Redesigning an antibody Fv against a Colletotrichum ToxB-like protein

The binder covers a patch of short strands and adjoining loops, rich in small side chains, on a ToxB-like N-terminal ascomycota domain-containing protein from the Colletotrichum orchidearum species complex. All structures and binding effects here come from a model, and none is an experimental observation.

Target: MARLSHLVFALCAALAQVAPASALQACSVKISSSSGAGGGTCVTGSTSGSIQVPGGPSVAYVVADPCEFTITNGPFDGITGTATKVDKC

Starting Fv: VH: QVQLQHSGGGLEQPGGSLRISCAASGFTFSKHAMSWVRQAPGKGLQWVSTISDGGSKTHYADSVRGRFTVSRDTSKNMVYLQMNSLRVEDTALYYCVKQDGFDHFWGQGTLVTVSS VL: DIQMTQSPATLSVSPGETVTLSCRASQSILNVLAWYRHKAGQAPMILVSGASARASGAPARFSGSGYGTEFTLTITSLQSEDFAVYYCLQDYDYPWTFGQGTKVEVK

A model of the two together, with the target as the first chain:
């Protein structure tokens, strides 16, 4: 599950020693609440950040290349988050 | 200023029960998950339990699952840990922890002693 | 469970020295690692989160680095309040686990 996908990212990161930074995957990050409020951003490569849900929590996350999304300061009721592959930010 | 005020610690016998509490102020309580972390005498830090911002999701360390219950009351800005079937190894200083992004803010702790 | 291993267990140093503490995870935790300073009689103080982001209120002499399984905390110019126990924490996956601690003590 999430651990297996993180192992894949760790292996890819080790192999990426020879890859330039410009080859990193762009990801559309979206956080939404059950009420429909939310936020989004676009990131490239492995990164971390936070998104303020309007009227709700500030949600911290990690995106591991390519686009594996994890909420790091949860758990939160009624919050979902995704990272989706896109061509560029 | 964030403050986490503990109460309810004390001495219990094995098999007994105790509820410890944490009063939160200085932040919007309903937007944050909260955790309990403990430190037994002479030992390192150990995570105990986490409760979601709305209270519908809970997680427990295996050593306390089924015996401890974490809860919160948003109207009172309180986090609780109900500890049942206490064991000597539950003796520790119990910290309430506010989760805030990657950062965590810790209270000063309350001592729970379990001895016969 | 993800095991966190800290090294060294104890470090004897003089004030003003620069030290590096290590923390290793048994599997990748990405950058989801925090460093804490714990002085006796006080609450643990977060120093670094996200492996490398210095926490609000943490002195500038603390810096962290690492990704995946290997992490370090560097303390430049040790001050008197830095003689304490240091813990790393992964809160990447349940159960959250701490390293066993590194005690930094005066030589």
């Amino acid at each position: 599950m999430a651990r297996l996908s993180h192992l894949v990212f760790a292996l890819c990161a080790a192999l990426a020693q020879v890859a330039p930074a410009s080859a990193l995957q762009a990801c559309s990050v979206k956080i939404s609440s059950s009420s429909g409020a939310g936020g989004g951003t676009c990131v490239t490569g492995s990164t971390s950040g936070s998104i303020q849900v309007p009227g709700g929590p500030s949600v911290a996350y990690v995106v591991a290349d390519p686009c594996e999304f994890t909420i790091t300061n949860g758990p939160f009721d009624g919050i979902t988050g995704t990272a989706t592959k896109v061509d560029k930010c | 200023q964030v403050q986490l005020q503990h109460s309810g610690g004390g001495l219990e016998q094995p098999g007994g029960s105790l509820r410890i509490s944490c009063a939160a102020s200085g932040f919007t309580f309903s937007k944050h998950a909260m955790s309990w972390v403990r430190q037994a005498p002479g030992k390192g830090l150990q995570w105990v339990s986490t409760i979601s911002d709305g209270g519908s999701k809970t997680h427990y360390a295996d050593s306390v699952r089924g015996r401890f219950t974490v809860s919160r009351d948003t109207s009172k800005n309180m986090v609780y840990l109900q500890m049942n079937s206490l064991r000597v190894e539950d003796t520790a200083l119990y910290y309430c922890v506010k989760q805030d992004g990657f950062d965590h803010f810790w209270g000063q702790g309350t001592l729970v002693t379990v001895s016969s | 469970d993800i095991q966190m291993t800290q090294s060294p267990a104890t470090l004897s140093v003089s004030p003003g020295e620069t030290v590096t503490l290590s923390c290793r995870a048994s599997q990748s935790i990405l950058n989801v690692l925090a460093w804490y300073r714990h002085k006796a009689g006080q609450a643990p103080m977060i120093l670094v989160s996200g492996a490398s982001a210095r926490a609000s209120g943490a002195p500038a002499r603390f810096s962290g680095s690492g990704y995946g399984t290997e992490f370090t905390l560097t303390i430049t110019s040790l001050q008197s309040e830095d003689f304490a126990v240091y813990y790393c924490l992964q809160d990447y996956d349940y159960p959250w686990t701490f390293g066993q601690g590194t005690k930094v003590e005066v030589k």

Numbering is sequential along each chain, and binder residues are marked VH or VL. Each candidate adds replacements to the incumbent, the best design so far, and is compared with it.

What happens with VH D53R in CDR-H2 and VL N31W in CDR-L1? Predicted affinity falls, and the starting design stays. VH D53 packs against target F76 and hydrogen-bonds to the backbone of P75 and D77, despite sharing D77's charge. VL N31 only grazes target S48 and V62. Arginine should relieve the repulsion, but both newcomers are bulky, and the model cannot place the candidate reliably.

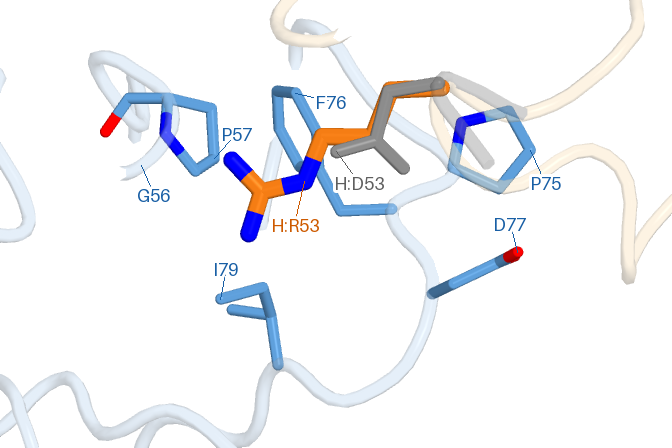
VH D53R near target P75, F76 and D77, with the old side chain gray, the new one orange and the target blue. Here and below, any dashes link polar atoms that lie close in one sampled model; only those that persist from model to model count as bonds in the text.

How do VL Q27R and VL V32L, both in CDR-L1, fare? They are predicted to be neutral and are not kept. VL position 27 has no lasting contact either way. VL V32 rests on target V62 and T72, whereas leucine keeps only T72. The pose shifts, costing VL L30 its contact with target V62 and framework VL Y67 its hydrogen bond to S46.

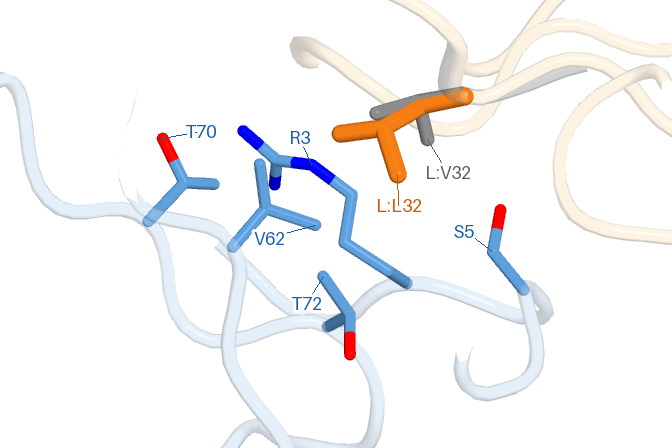
VL V32L near target V62, T70 and T72.

What about VH G55P in CDR-H2 with VL S28Q in CDR-L1? The predicted effect is negative. VH G55 hydrogen-bonds through its backbone to target D77, while VL S28 makes no regular contact. The new pose is uncertain, but proline lacks a backbone NH and restricts the turn, making it the likelier cause.

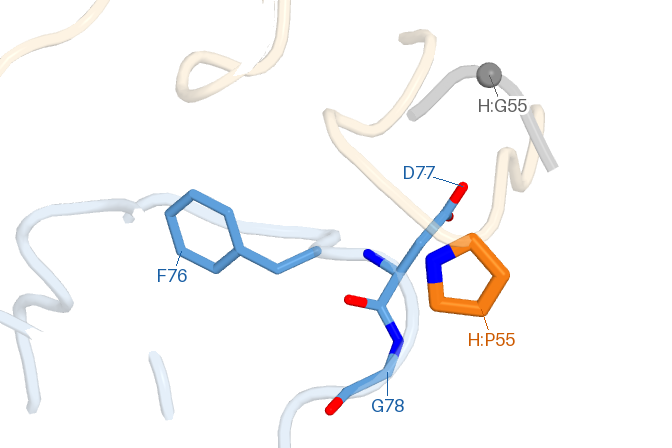
VH G55P near target F76, D77 and G78.

What do VH T50K and VH S56Y do in CDR-H2? The candidate is less likely to bind, by the model, and has no dependable pose. VH T50 lies against target P75, and VH S56 bonds to D77 through both backbone and side chain. Tyrosine probably holds its hydroxyl too far out to replace serine's, and lysine brings charge beside a nonpolar ring.

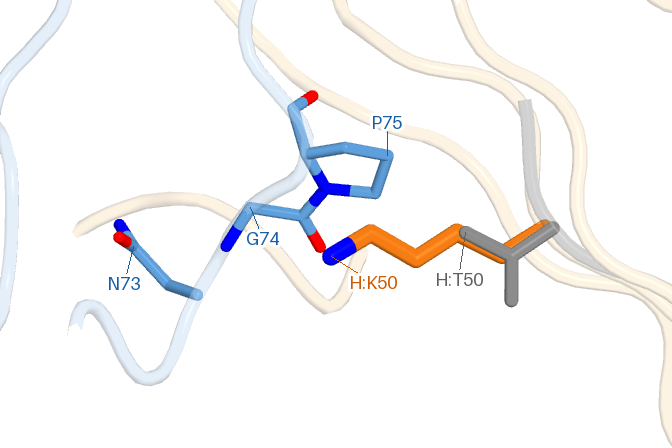
VH T50K near target N73, G74 and P75.

And VH D53G in CDR-H2 with VH G101Y in CDR-H3? Predicted affinity is lower, with the binding mode unresolved. Glycine removes the VH D53 side chain that meets target F76 and D77. Tyrosine adds a ring where VH G101 just brushes target A60 and N73. Lost contacts or crowding could be responsible.

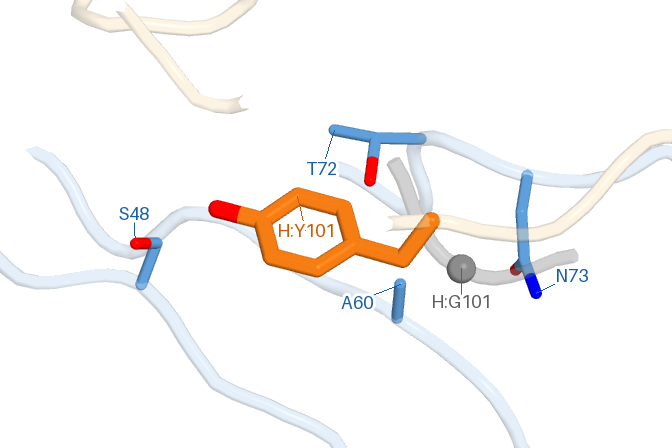
VH G101Y near target S48, A60, T72 and N73.

What comes of VL D91E and VL Y94F in CDR-L3? Predicted affinity rises, and this candidate becomes the incumbent. VL D91 skims target T72, while glutamate has no persistent contact. VL Y94 only grazes target G74 and P75, but phenylalanine settles on P75. An aromatic ring suits proline's nonpolar face, though the gain belongs to the pair.

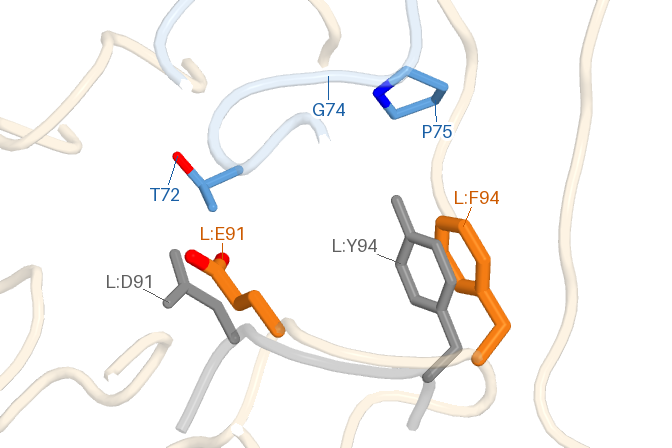
VL D91E and VL Y94F near target T72, G74 and P75.

How does the model judge VH G55T in CDR-H2 with VL Y92D in CDR-L3? The predicted effect is strongly negative, and no clear pose emerges. Threonine may strain the glycine turn that bonds to target D77, as proline may have. Aspartate also removes the VL Y92 ring that rests on target T70.

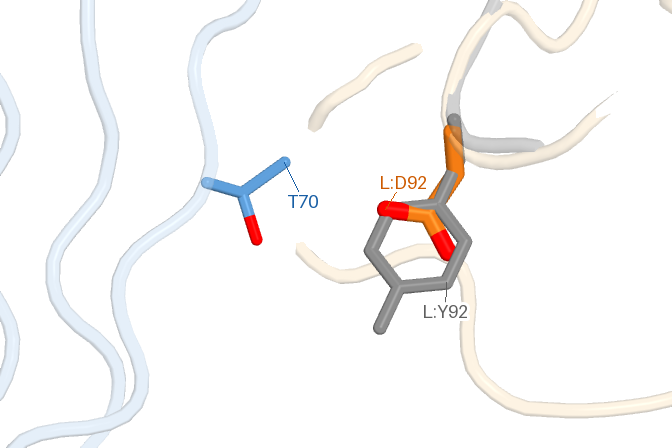
VL Y92D near target T70.

What if VH S52R in CDR-H2 accompanies VL Y92F? Predicted affinity falls sharply, leaving the pose in doubt. VH S52 nestles against target P75 and F76 and hydrogen-bonds to D77. Phenylalanine retains the ring that meets target T70, so arginine is the stronger suspect: its charge complements D77, but it is probably too large.

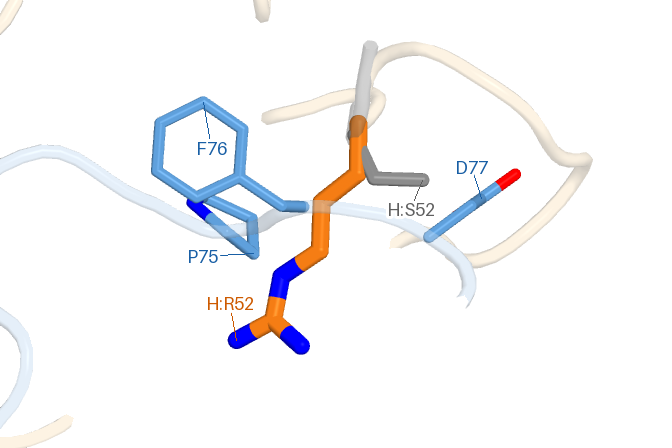
VH S52R near target P75, F76 and D77.

Where do VH H59V in CDR-H2 and VL N31D in CDR-L1 lead? They are predicted to be beneficial, and both enter the incumbent. Valine gives up histidine's faint contact with target P75, and aspartate, like asparagine, just brushes target S48 and V62, so neither site explains the gain. Elsewhere, VH A33 gains packing on target G74, VH K57 on P75, and VH Q99 bonds to the N73 backbone. VH T50 loses target P75, and VL Y92 loses T70.

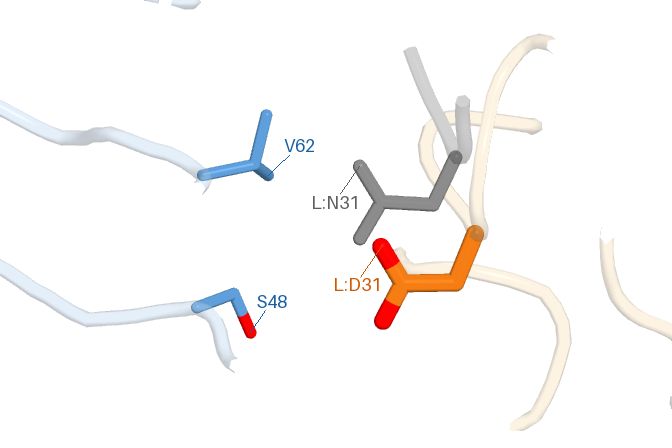
VL N31D near target S48 and V62.

What follows from VH S56T in CDR-H2 and VL V32F in CDR-L1? Predicted affinity is much lower, and the placement is unreliable. Threonine keeps a hydroxyl, but its methyl may disturb the bonds from VH S56 to target D77. Phenylalanine may overfill the space at target V62 and T72, where leucine was tolerated.

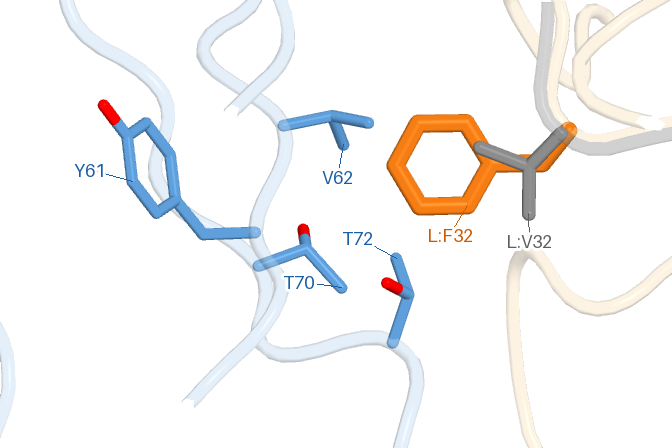
VL V32F near target Y61, V62, T70 and T72.

What is the effect of VH F102N in CDR-H3 with VL F94Y in CDR-L3? Predicted affinity is about unchanged, so the incumbent stays. Asparagine loses the packing of VH F102 on target A60, and the restored tyrosine again only skims target G74 and P75. Neither packing contact appears essential, which cautions against crediting VL F94 alone for the earlier gain.

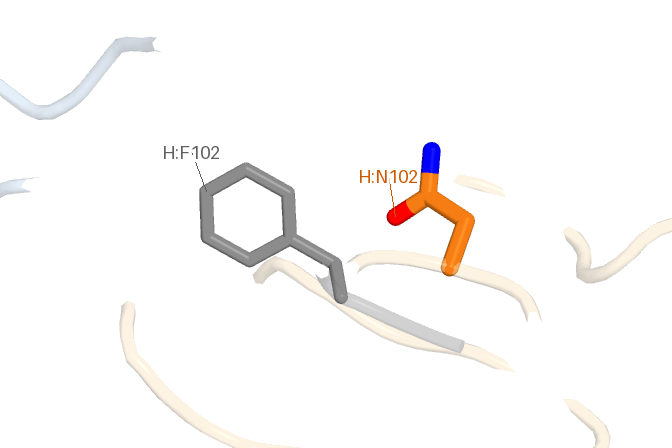
VH F102N, with no target residue close enough to be drawn.

How do VH S52T and VH S56N in CDR-H2 perform? The candidate is far less likely to bind, by the model, which finds no convincing pose. Both serines hydrogen-bond to target D77. Their replacements can also form hydrogen bonds but are larger, suggesting that exact fit matters here beyond polarity.

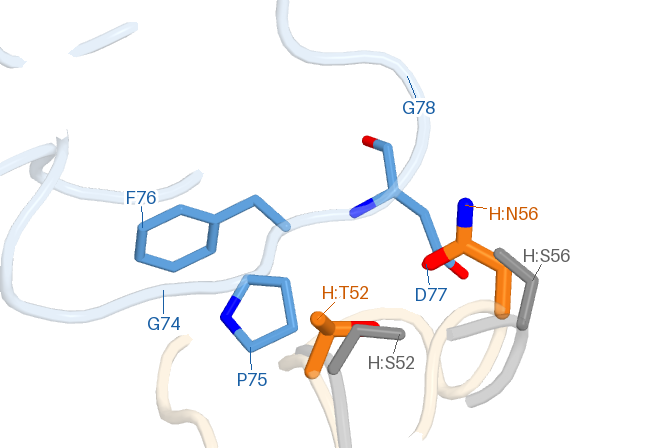
VH S52T and VH S56N near target P75, F76 and D77.

What about VH H32F in CDR-H1 with VH V59H in CDR-H2? Predicted affinity is higher, and both replacements are carried forward. Neither old residue has a stable contact. Phenylalanine now lies on target G56 and P57, and the restored histidine on P75, each plausibly benefiting from a ring against proline. In CDR-H3, VH D100 and G101 gain hydrogen bonds to the target S58 backbone, and VH G101 another to N73. VL V32 loses target V62 and T72, and VL F94 loses P75.

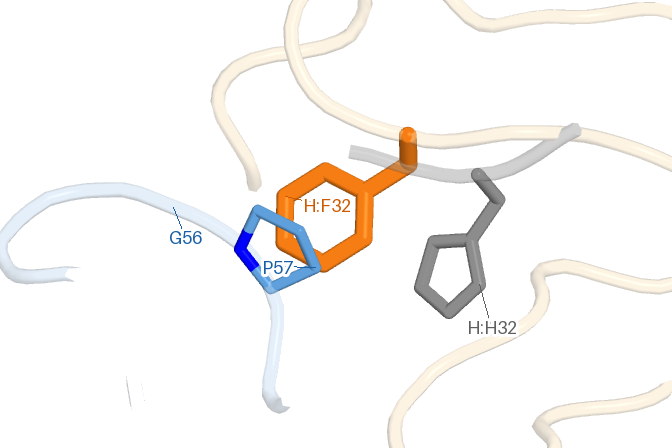
VH H32F near target G56 and P57.

What happens when VH S52T is paired with VL Y92M? The pair is predicted to be strongly deleterious, and the Fv docks differently. Threonine abandons serine's contacts with target P75, F76 and D77 and merely grazes T70. VL Y92, by now resting on target V62, gives way to a methionine that packs on G49 and S50 and bonds through its backbone to T72. These new contacts apparently cannot replace the original arrangement.

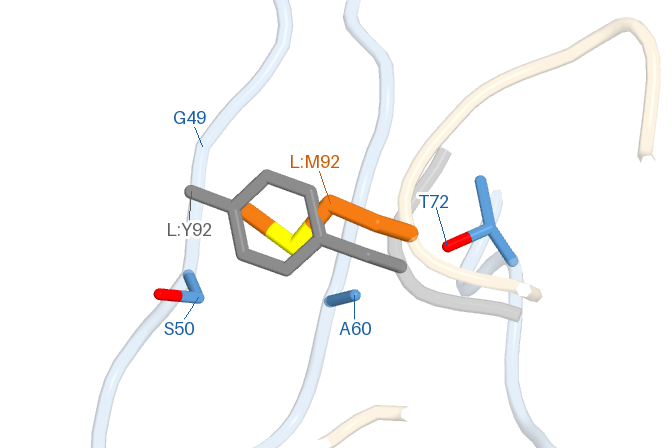
VL Y92M near target G49, S50, A60 and T72.

What do VH Q99G and VH H104F do in CDR-H3? Predicted affinity falls steeply, and the pose is uncertain. VH Q99 hydrogen-bonds to the backbone of target N73 and G74, while VH H104 hardly reaches N73. Losing glutamine's amide, well suited to exposed backbone, is the more plausible cause.

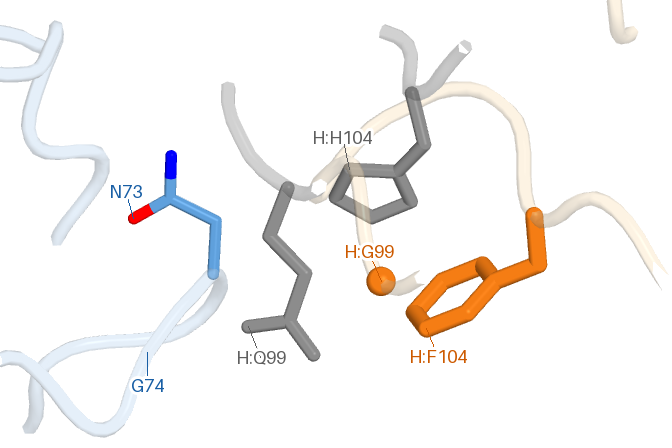
VH Q99G and VH H104F near target N73 and G74.

How do VH K57P in CDR-H2 and VL L30R in CDR-L1 turn out? The predicted effect is markedly negative, with no trustworthy pose. VH K57 lies along target P75 and bonds to the F76 backbone, while VL L30 packs on target S46, T47 and V62. Proline may distort the loop, and arginine brings charge to an uncharged patch.

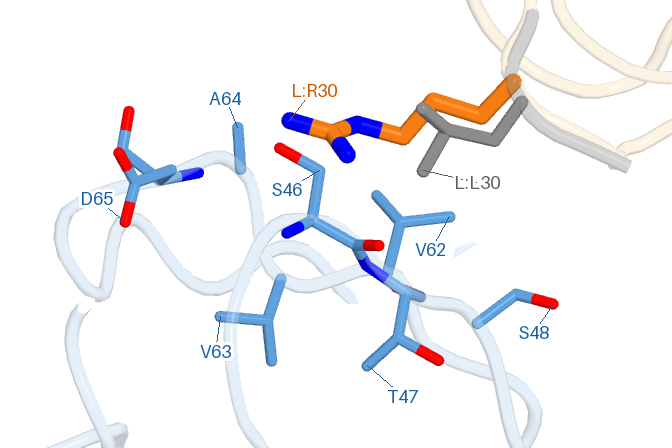
VL L30R near target S46, T47 and V62.

What results from VH G54D in CDR-H2 and VL D31F in CDR-L1? Predicted affinity is far lower, and the model settles on no pose. VH G54 bonds through its backbone to target D77, which aspartate would probably repel. VL D31 by now hydrogen-bonds to target S48, something a phenylalanine side chain cannot do.

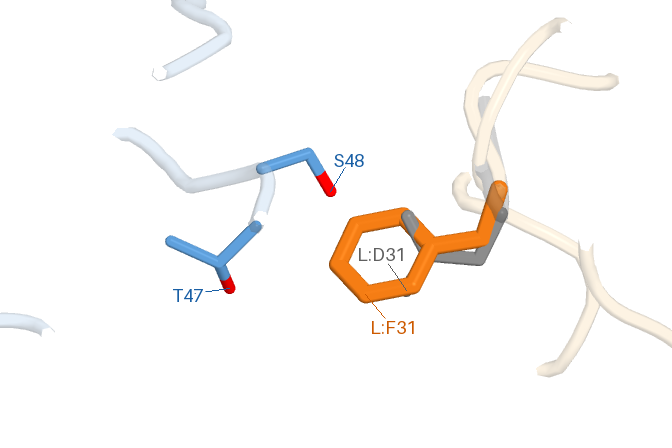
VL D31F near target T47 and S48.

Which design is best overall? It carries VH H32F with VL N31D, D91E and Y94F, and VH position 59 is back to histidine. Its predicted affinity is far higher than at the start, though confidence in the modelled interface is moderate.

Final Fv: VH: QVQLQHSGGGLEQPGGSLRISCAASGFTFSKFAMSWVRQAPGKGLQWVSTISDGGSKTHYADSVRGRFTVSRDTSKNMVYLQMNSLRVEDTALYYCVKQDGFDHFWGQGTLVTVSS VL: DIQMTQSPATLSVSPGETVTLSCRASQSILDVLAWYRHKAGQAPMILVSGASARASGAPARFSGSGYGTEFTLTITSLQSEDFAVYYCLQEYDFPWTFGQGTKVEVK

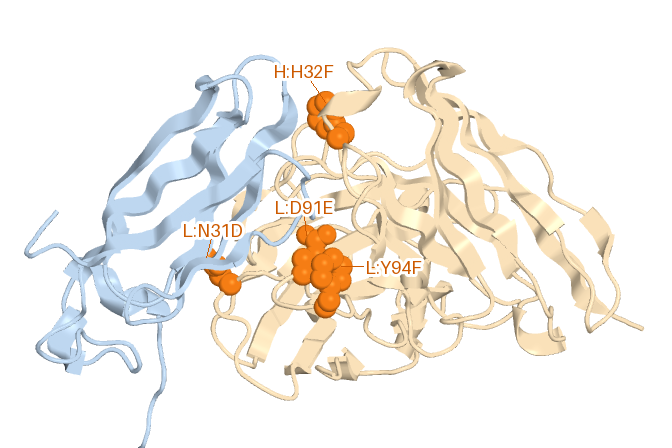
The final complex, with the target pale blue, the binder pale orange and side chains that differ from the start as orange spheres.

What does this target want from a binder? Since replacements came in pairs, the preferences are inferred. Above all, the predictions favor a compact CDR-H2 around target P75, F76 and D77: serines at VH 52 and 56, glycines at VH 54 and 55, and VH D53 and K57 retained. They favor rings against the target's prolines, with VH F32 on P57 and VH H59 on P75, and CDR-H3 hydrogen bonds from VH Q99, D100 and G101 to target S58, N73 and G74. On VL, they favor nonpolar packing from L30 and Y92 on target V62, with a small polar residue such as D31 beside target S48.

The predictions disfavor bulk, branching or proline at VH 52 to 57, even when the charge looks complementary or the replacement conservative. Large aromatics at VL 31 or 32 and loss of the VH Q99 amide are also best avoided.